The target is a cyclic-phosphate processing receiver domain-containing protein from Rhodococcus, possibly a single domain of it: MKLFVDDERPAPDGWVLRMTAEAAIETLRTRRLLRQPIDCLSLDHDLGYATDTVMPVLYWMQKYNFWPVELYVHTANEDGEEVMLGFIEAHAPAGTLKGYGCNFWGTCKSDSIDRHWVQGINHRVS

The starting design is an 89-residue minibinder: MLTVEVEGPPSKADLMDKLFDKSDEIYEAGGDAYLKLLVLALNRFEVPESMKDGFKLVTIVFDGDTATLTAVSADGKSTKTLTVSSADQ

Predicted complex (target, then binder):
Amino acid sequence: MKLFVDDERPAPDGWVLRMTAEAAIETLRTRRLLRQPIDCLSLDHDLGYATDTVMPVLYWMQKYNFWPVELYVHTANEDGEEVMLGFIEAHAPAGTLKGYGCNFWGTCKSDSIDRHWVQGINHRVS
Amino acid sequence: MLTVEVEGPPSKADLMDKLFDKSDEIYEAGGDAYLKLLVLALNRFEVPESMKDGFKLVTIVFDGDTATLTAVSADGKSTKTLTVSSADQ
Repeated sequence: MKLFVDDERPAPDGWVLRMTAEAAIETLRTRRLLRQPIDCLSLDHDLGYATDTVMPVLYWMQKYNFWPVELYVHTANEDGEEVMLGFIEAHAPAGTLKGYGCNFWGTCKSDSIDRHWVQGINHRVS
Repeated sequence: MLTVEVEGPPSKADLMDKLFDKSDEIYEAGGDAYLKLLVLALNRFEVPESMKDGFKLVTIVFDGDTATLTAVSADGKSTKTLTVSSADQ
């Protein structure tokens, strides 16, 4: 399963869309109970009104140690991005975060794609 | 036939998280089919007002192609039962 969490952007083709942290967590609980992985998870920071963020999803994944195979962050909120990347670096298994950027998936009406791929230190061969 | 019990979960979310600790036993009894019945039962189980603050006991009985969920309110005064079948998928 490829899971996209965003309240405004359309999901890329072949991704399941969830528009709230609660809906995303419910999907994660179900996958964990079925013993089926999340292959890809991509998270926006801001999920609607005021203080609604994706952070509860990150907190849940840490609490139950249930992480996607590949994790991405696709937010325009620079402060939120920094918080999310710091949390993922501190708590997720090494190599979980694969990429980040405001328009990482190219699903916004922007002319530019802000895309940054993460290279794991354990994958360096030289 | 398999019977699984969870004592005292304070919410449906906690119930689901505790049921993960029993998922090996469920899988050994009926494989993926039983795990899918479990998720179907949980998805159809709407928490009644009497159980909004938790459960005294939740029991799930797997028998053939069915699962029966029985929830008892924290005060023991209310019971809700739900049966699902693989034919309901």

The site on the target consists of the helical residues R29, T30, R32, L33, L34, W60 and Y64, along with R35 in a loop. It combines positively charged arginines with leucine and aromatic surfaces, and the binder meets it with two helices.

On the binder's first helix, D17 forms salt bridges with target R29 and R32, and both packs against and hydrogen-bonds to target Y64. Binder M16 rests on target R29, and binder F20 on target R32 and L33. Target R35 makes a hydrogen bond with binder S23 and a salt bridge with binder D24. From the second helix, binder L35, L38 and V39 together cover target T30, L33 and L34.

All structures and effects on binding here are computed, judged from a model of the interface rather than measured. Each step mutates the binder and compares the variant with the parent sequence, meaning the best design so far.

Step 1. In short, what is the expected effect of D24->Y on binding?

Result: It is expected to diminish binding greatly. In the parent sequence, this first-helix aspartate pairs with target R35. Tyrosine is bulky and uncharged, so it cannot keep that salt bridge, and the variant has no reliable placement on the target. Losing the charge pair is a likely cause.

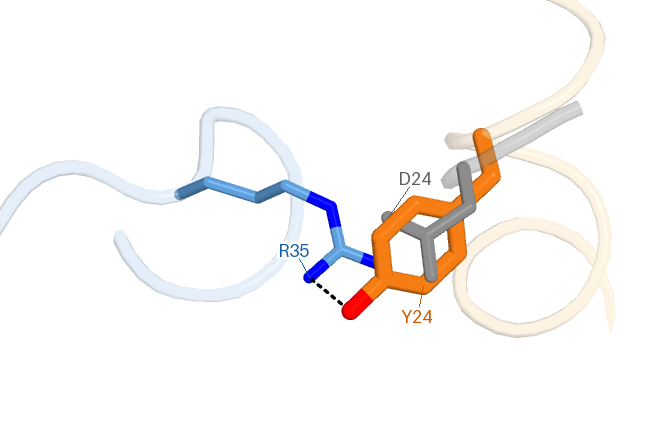
D24->Y beside target R35, with the old side chain in gray, the new one in orange and target residues in blue. Here and below, any dashes link polar atoms that lie close in one sampled model; only those that persist from model to model count as bonds in the text.

Step 2. Does the L42->S variant show enhanced predicted affinity over the parent sequence?

Result: No, predicted affinity is sharply diminished. Binder L42, on the second helix, only grazes target L33, yet with serine there the binding mode becomes uncertain. A small polar side chain may remove hydrophobic packing that supports the helix.

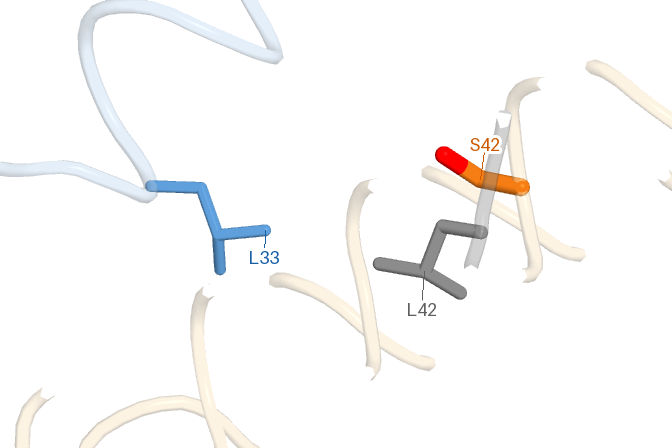
L42->S with target L33.

Step 3. Is V4->L expected to be affinity-enhancing or affinity-reducing?

Result: It is expected to be strongly reducing. Binder V4 lies in the first strand and has no lasting contact with the target, so the contacts do not explain why the variant fails to dock convincingly. Leucine is larger and less suited to strands than valine, and it might disturb the binder's fold.

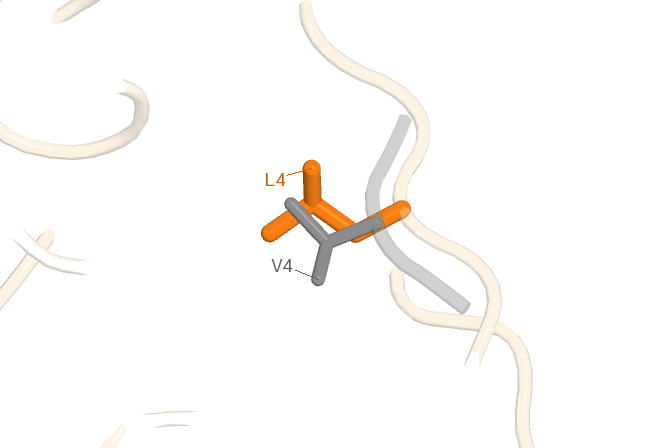
V4->L, with no target residue near enough to be drawn.

Step 4. Is the L42->N variant predicted to enhance binding to the target?

Result: No, it is predicted to reduce binding severely. Asparagine is closer to leucine in size than serine is, but the light touch on target L33 again gives way to an uncertain complex. This suggests that the nonpolar character of binder L42 matters.

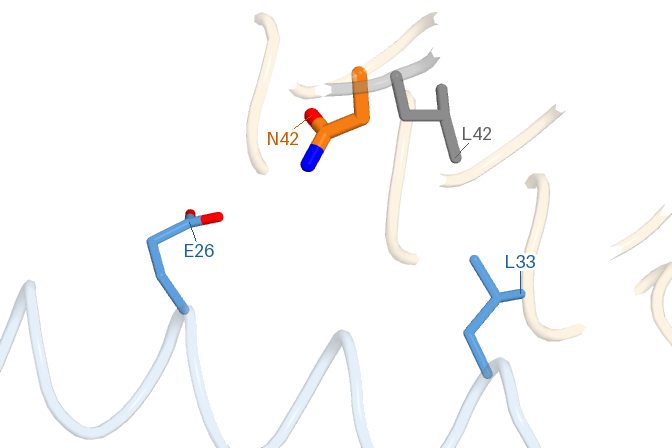
L42->N with target E26 and L33.

Step 5. Briefly, how is L38->F expected to affect binding?

Result: It is expected to weaken binding greatly. Binder L38 packs against target L33 from the second helix, and with phenylalanine no dependable arrangement emerges. Both side chains are hydrophobic, so the trouble is probably shape: a rigid ring may not fit the space that leucine fills.

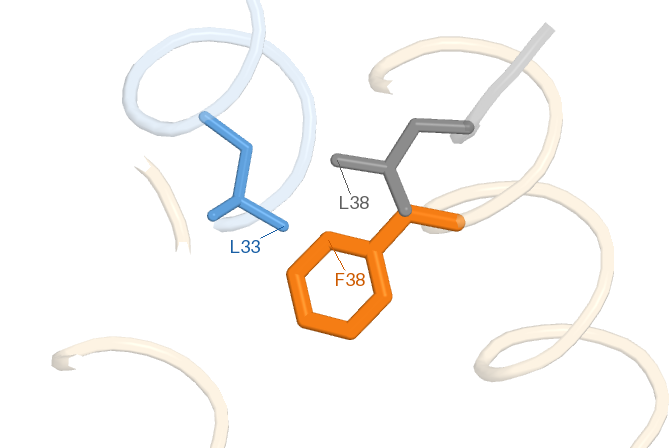
L38->F with target L33.

Step 6. Does the D17->E variant have higher predicted affinity than the parent sequence?

Result: No, its predicted affinity is lower. Binder D17 links target R29, R32 and Y64 through salt bridges, packing and a hydrogen bond. Glutamate keeps the charge but carries it one carbon farther out, and the variant's position on the target is unclear. These interactions appear to depend on reach as well as charge.

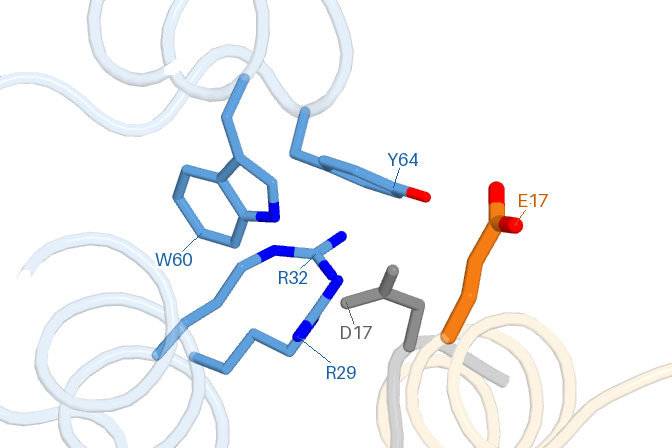
D17->E among target R29, R32, W60 and Y64.

Step 7. Should L69->I be expected to raise affinity or to lower it?

Result: It is expected to raise affinity. Neither leucine nor isoleucine at this third-strand position keeps in contact with the target, but binder D17 gains packing against target R29. Isoleucine branches next to the backbone, which suits strands, so the benefit may come indirectly through the fold. L69->I joins the parent sequence.

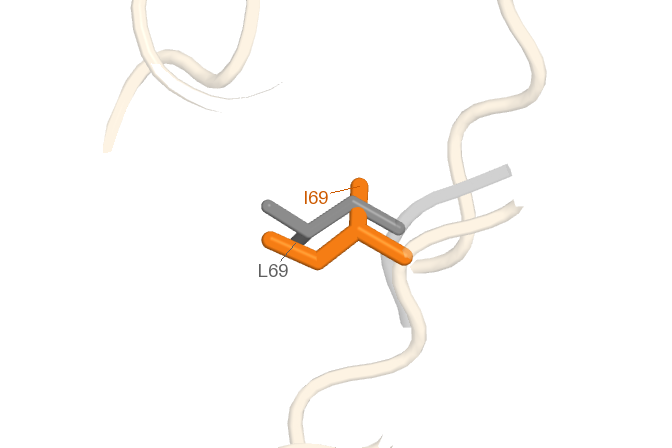
L69->I, with no target residue within drawing range.

Step 8. Does the L19->Y variant enhance modelled binding to the target?

Result: No, it greatly reduces modelled binding. Binder L19, on the first helix, just brushes target L33, and the tyrosine variant finds no trustworthy fit. So light a contact explains little, though a large ring may crowd its neighbours.

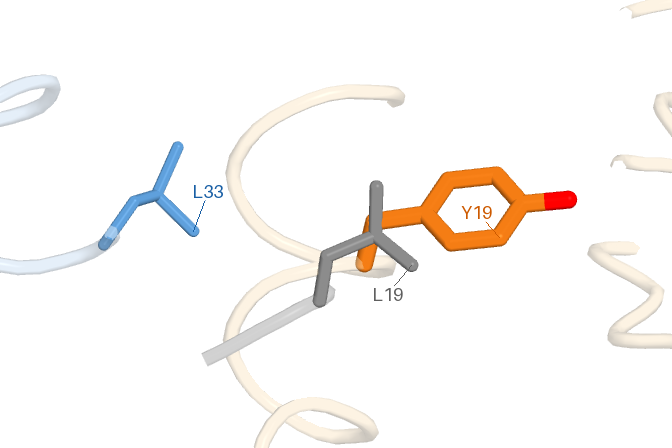
L19->Y with target L33.

Step 9. What is D17->I expected to do to binding?

Result: It is expected to diminish binding severely. In the current parent sequence, binder D17 packs against target R29 and Y64, with a salt bridge to the former and a hydrogen bond to the latter. Isoleucine can make neither polar interaction, and the complex becomes poorly defined. Together with the milder setback from glutamate, this points to a need for a short, acidic side chain.

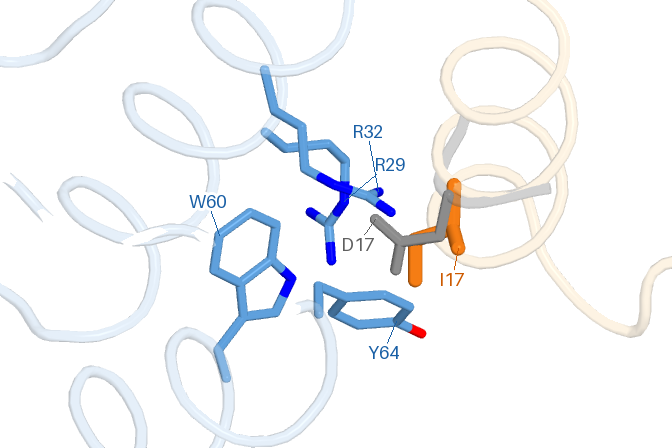
D17->I, with the variant laid onto the earlier design's pose, among target R29, R32, W60 and Y64.

Step 10. Is the L35->A variant predicted to show enhanced affinity over the parent sequence?

Result: No, its predicted affinity is diminished. Binder L35, on the second helix, lies against target L34 and R35, whereas alanine scarcely reaches target L34. Elsewhere, binder F20 gains packing on target L33 and binder Y27 on target R35, while binder D17 loses its packing on target R29. The gains seem not to make up for the lost hydrophobic cover.

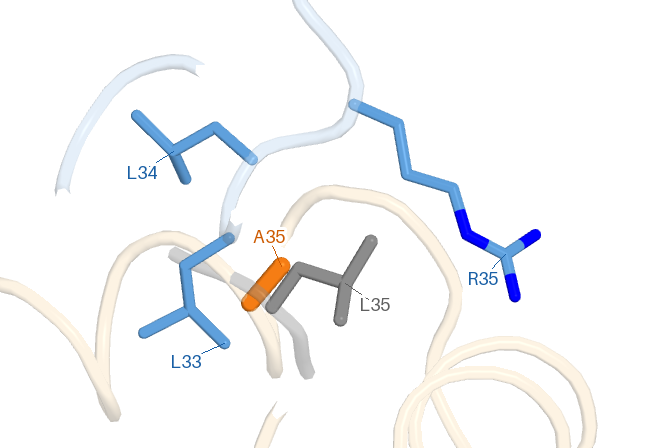
L35->A with target L33, L34 and R35.

Step 11. Is V39->F predicted to be affinity-enhancing or affinity-reducing?

Result: It is predicted to be strongly reducing. Binder V39 nestles against target T30, L33 and L34, and with phenylalanine the way the proteins meet is left in doubt. As at neighbouring binder position 38, an aromatic ring is probably too large for a closely packed spot.

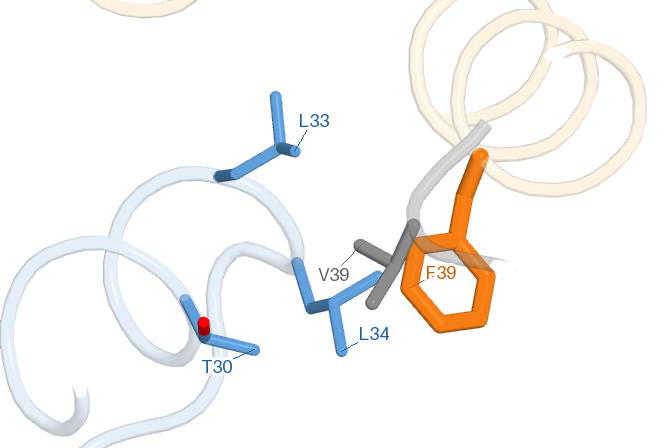
V39->F with target T30, L33 and L34.

Step 12. Is the V61->T variant expected to enhance the binder's hold on the target?

Result: Yes, it is expected to enhance binding. Threonine keeps valine's branched shape and adds a hydroxyl in the second strand, where neither residue steadily touches the target. Binder D17 gains a hydrogen bond to target W60 and another, involving backbone, to target R32. These may account for the gain, although the contacts do not show how the mutation brings them about. V61->T is carried forward alongside L69->I.

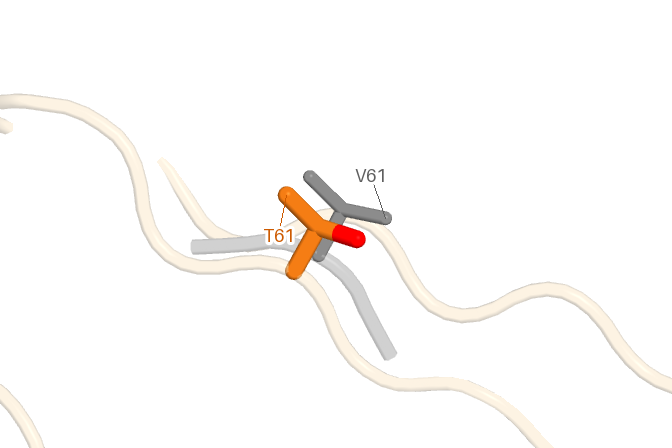
V61->T, with no target residue close enough to be shown.

Step 13. Put simply, what effect is L42->H expected to have on binding?

Result: It is expected to diminish binding greatly. Histidine trades leucine's faint contact with target L33 for a faint one with target E26. Binder M16 gains packing on target L33 and binder S23 a backbone hydrogen bond with target R35. However, binder D17 loses its backbone hydrogen bond with target R32, and binder L35 its packing on target L34. Serine, asparagine and histidine all fare poorly, which suggests that this position needs a nonpolar residue to keep the helices seated.

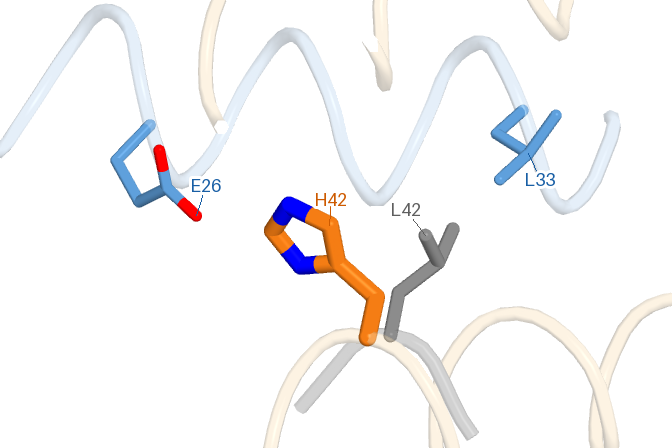
L42->H with target E26 and L33.

Step 14. Does the F20->W variant surpass the parent sequence in predicted affinity?

Result: No, predicted affinity falls. Binder F20 now packs against target R32, and tryptophan extends that contact to target R35. Binder M16 picks up target L33, and binder S23 gains a backbone hydrogen bond with target R35, but binder L38 and V39 both lose their packing on target L33. The larger ring may push the second helix off its hydrophobic footing.

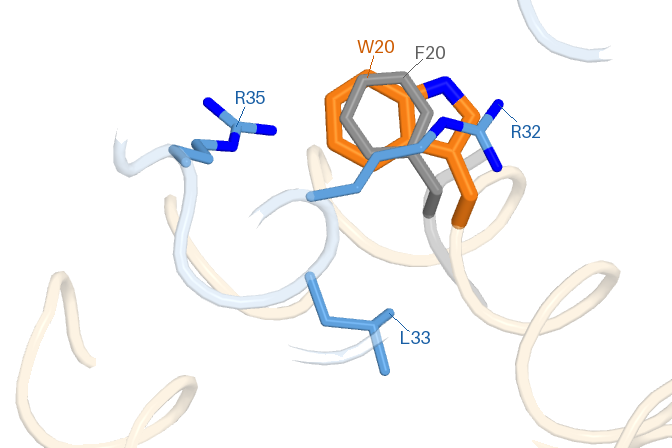
F20->W with target R32, L33 and R35.

Step 15. Is A13->S expected to strengthen affinity or to weaken it?

Result: It is expected to weaken affinity greatly. Binder A13, on the first helix, makes a backbone hydrogen bond with target R29, and serine also hydrogen-bonds to that arginine. The contacts therefore do not explain so large a drop. One possibility is that serine stabilizes the helix less well than alanine.

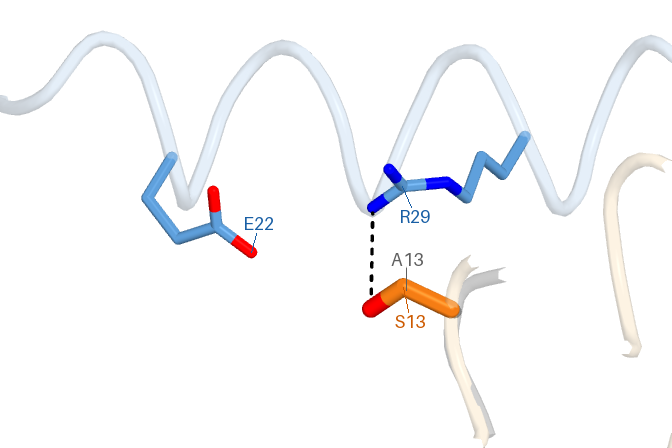
A13->S with target E22 and R29.

Step 16. Is the K36->R variant predicted to improve binding to the target?

Result: No, it is predicted to reduce binding. Binder K36, on the second helix, skims target L34, and arginine adds only a glancing contact with target Q36. The charge is unchanged, and these marginal contacts offer no clear reason for the decline.

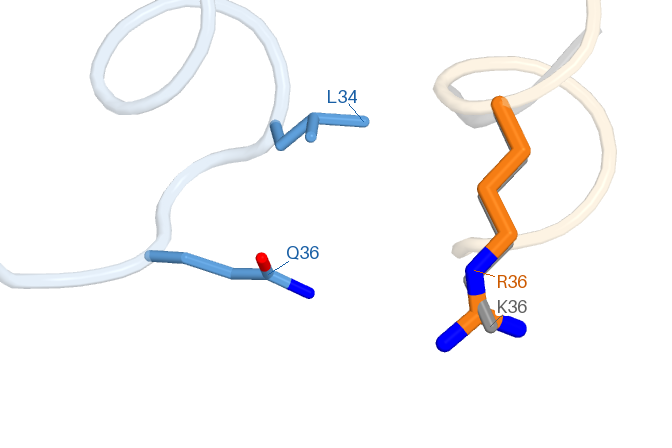
K36->R with target L34 and Q36.

Step 17. In brief, what is the expected effect of D24->T on binding?

Result: It is expected to diminish binding sharply. The salt bridge from binder D24 to target R35 shrinks to a light touch. Since both compact threonine and bulky tyrosine do poorly, the missing negative charge is a likelier explanation than size.

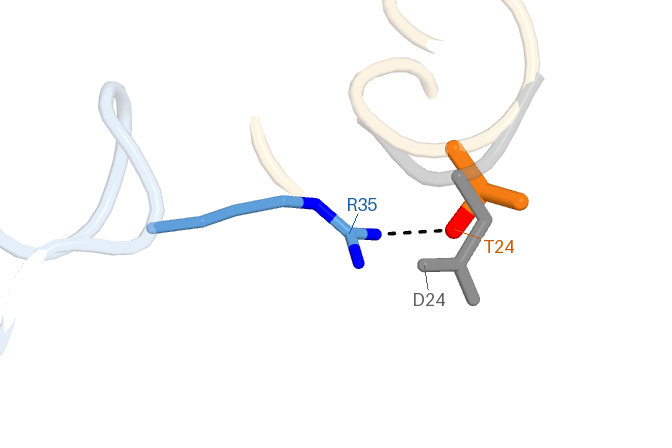
D24->T with target R35.

Step 18. Does the F20->I variant show enhanced predicted affinity over the parent sequence?

Result: Yes, predicted affinity is greatly enhanced. Where phenylalanine rests on target R32, isoleucine packs against target R29, R32, L33, W60 and Y64. Binder D17 gives up its hydrogen bond to target Y64 and its backbone one with target R32, and binder L35 loses its packing on target L34. A compact, branched side chain seems to settle among the arginine stems, leucine and rings well enough to outweigh those losses, which also fits the decline with larger tryptophan. F20->I is kept.

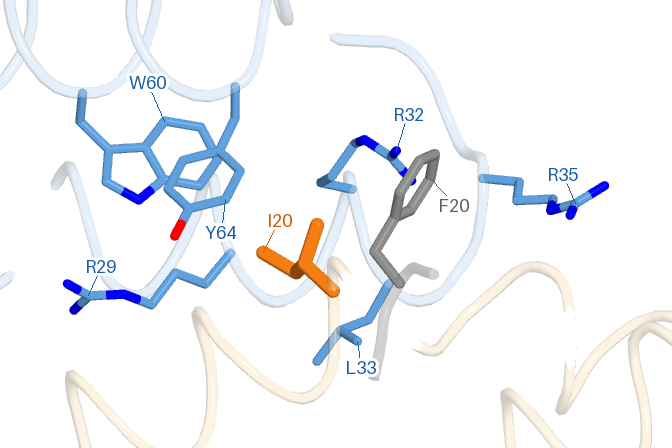
F20->I among target R29, R32, L33, R35, W60 and Y64.

The best design overall is F20->I/V61->T/L69->I, which has a confidently modelled interface and is predicted to bind far better than the starting design: MLTVEVEGPPSKADLMDKLIDKSDEIYEAGGDAYLKLLVLALNRFEVPESMKDGFKLVTITFDGDTATITAVSADGKSTKTLTVSSADQ

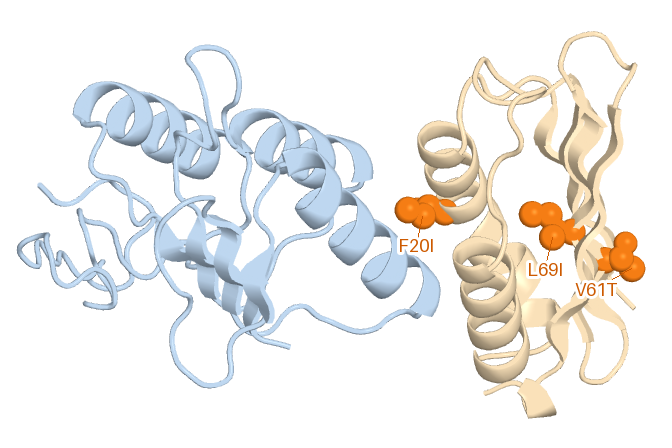
The whole final complex, with the target in pale blue, the binder in pale orange and the side chains that differ from the start as orange spheres.

For this target, the predictions favor a compact hydrophobic side chain flanked by aspartates along the binder's first helix. Isoleucine at binder position 20 fills the patch formed by target R29, R32, L33, W60 and Y64. On one side, binder D17 makes a salt bridge with target R29, hydrogen-bonds to target W60 and packs against target Y64, while binder M16 also leans on target R29. On the other, binder D24 pairs with target R35, against which binder Y27 and L35 pack.

On the second helix, the predictions favor aliphatic residues of moderate size: V39 to cover target L33 and L34, and leucines at binder positions 35, 38 and 42. Away from the interface, they prefer T61 and I69 and the original V4 in the binder's strands.

They disfavor removing the charge at binder position 17 or 24, lengthening D17, trimming L35 to alanine and making position 42 polar. They also weigh against added aromatic bulk at binder positions 19, 20, 38 and 39, and against even the conservative-looking A13->S and K36->R.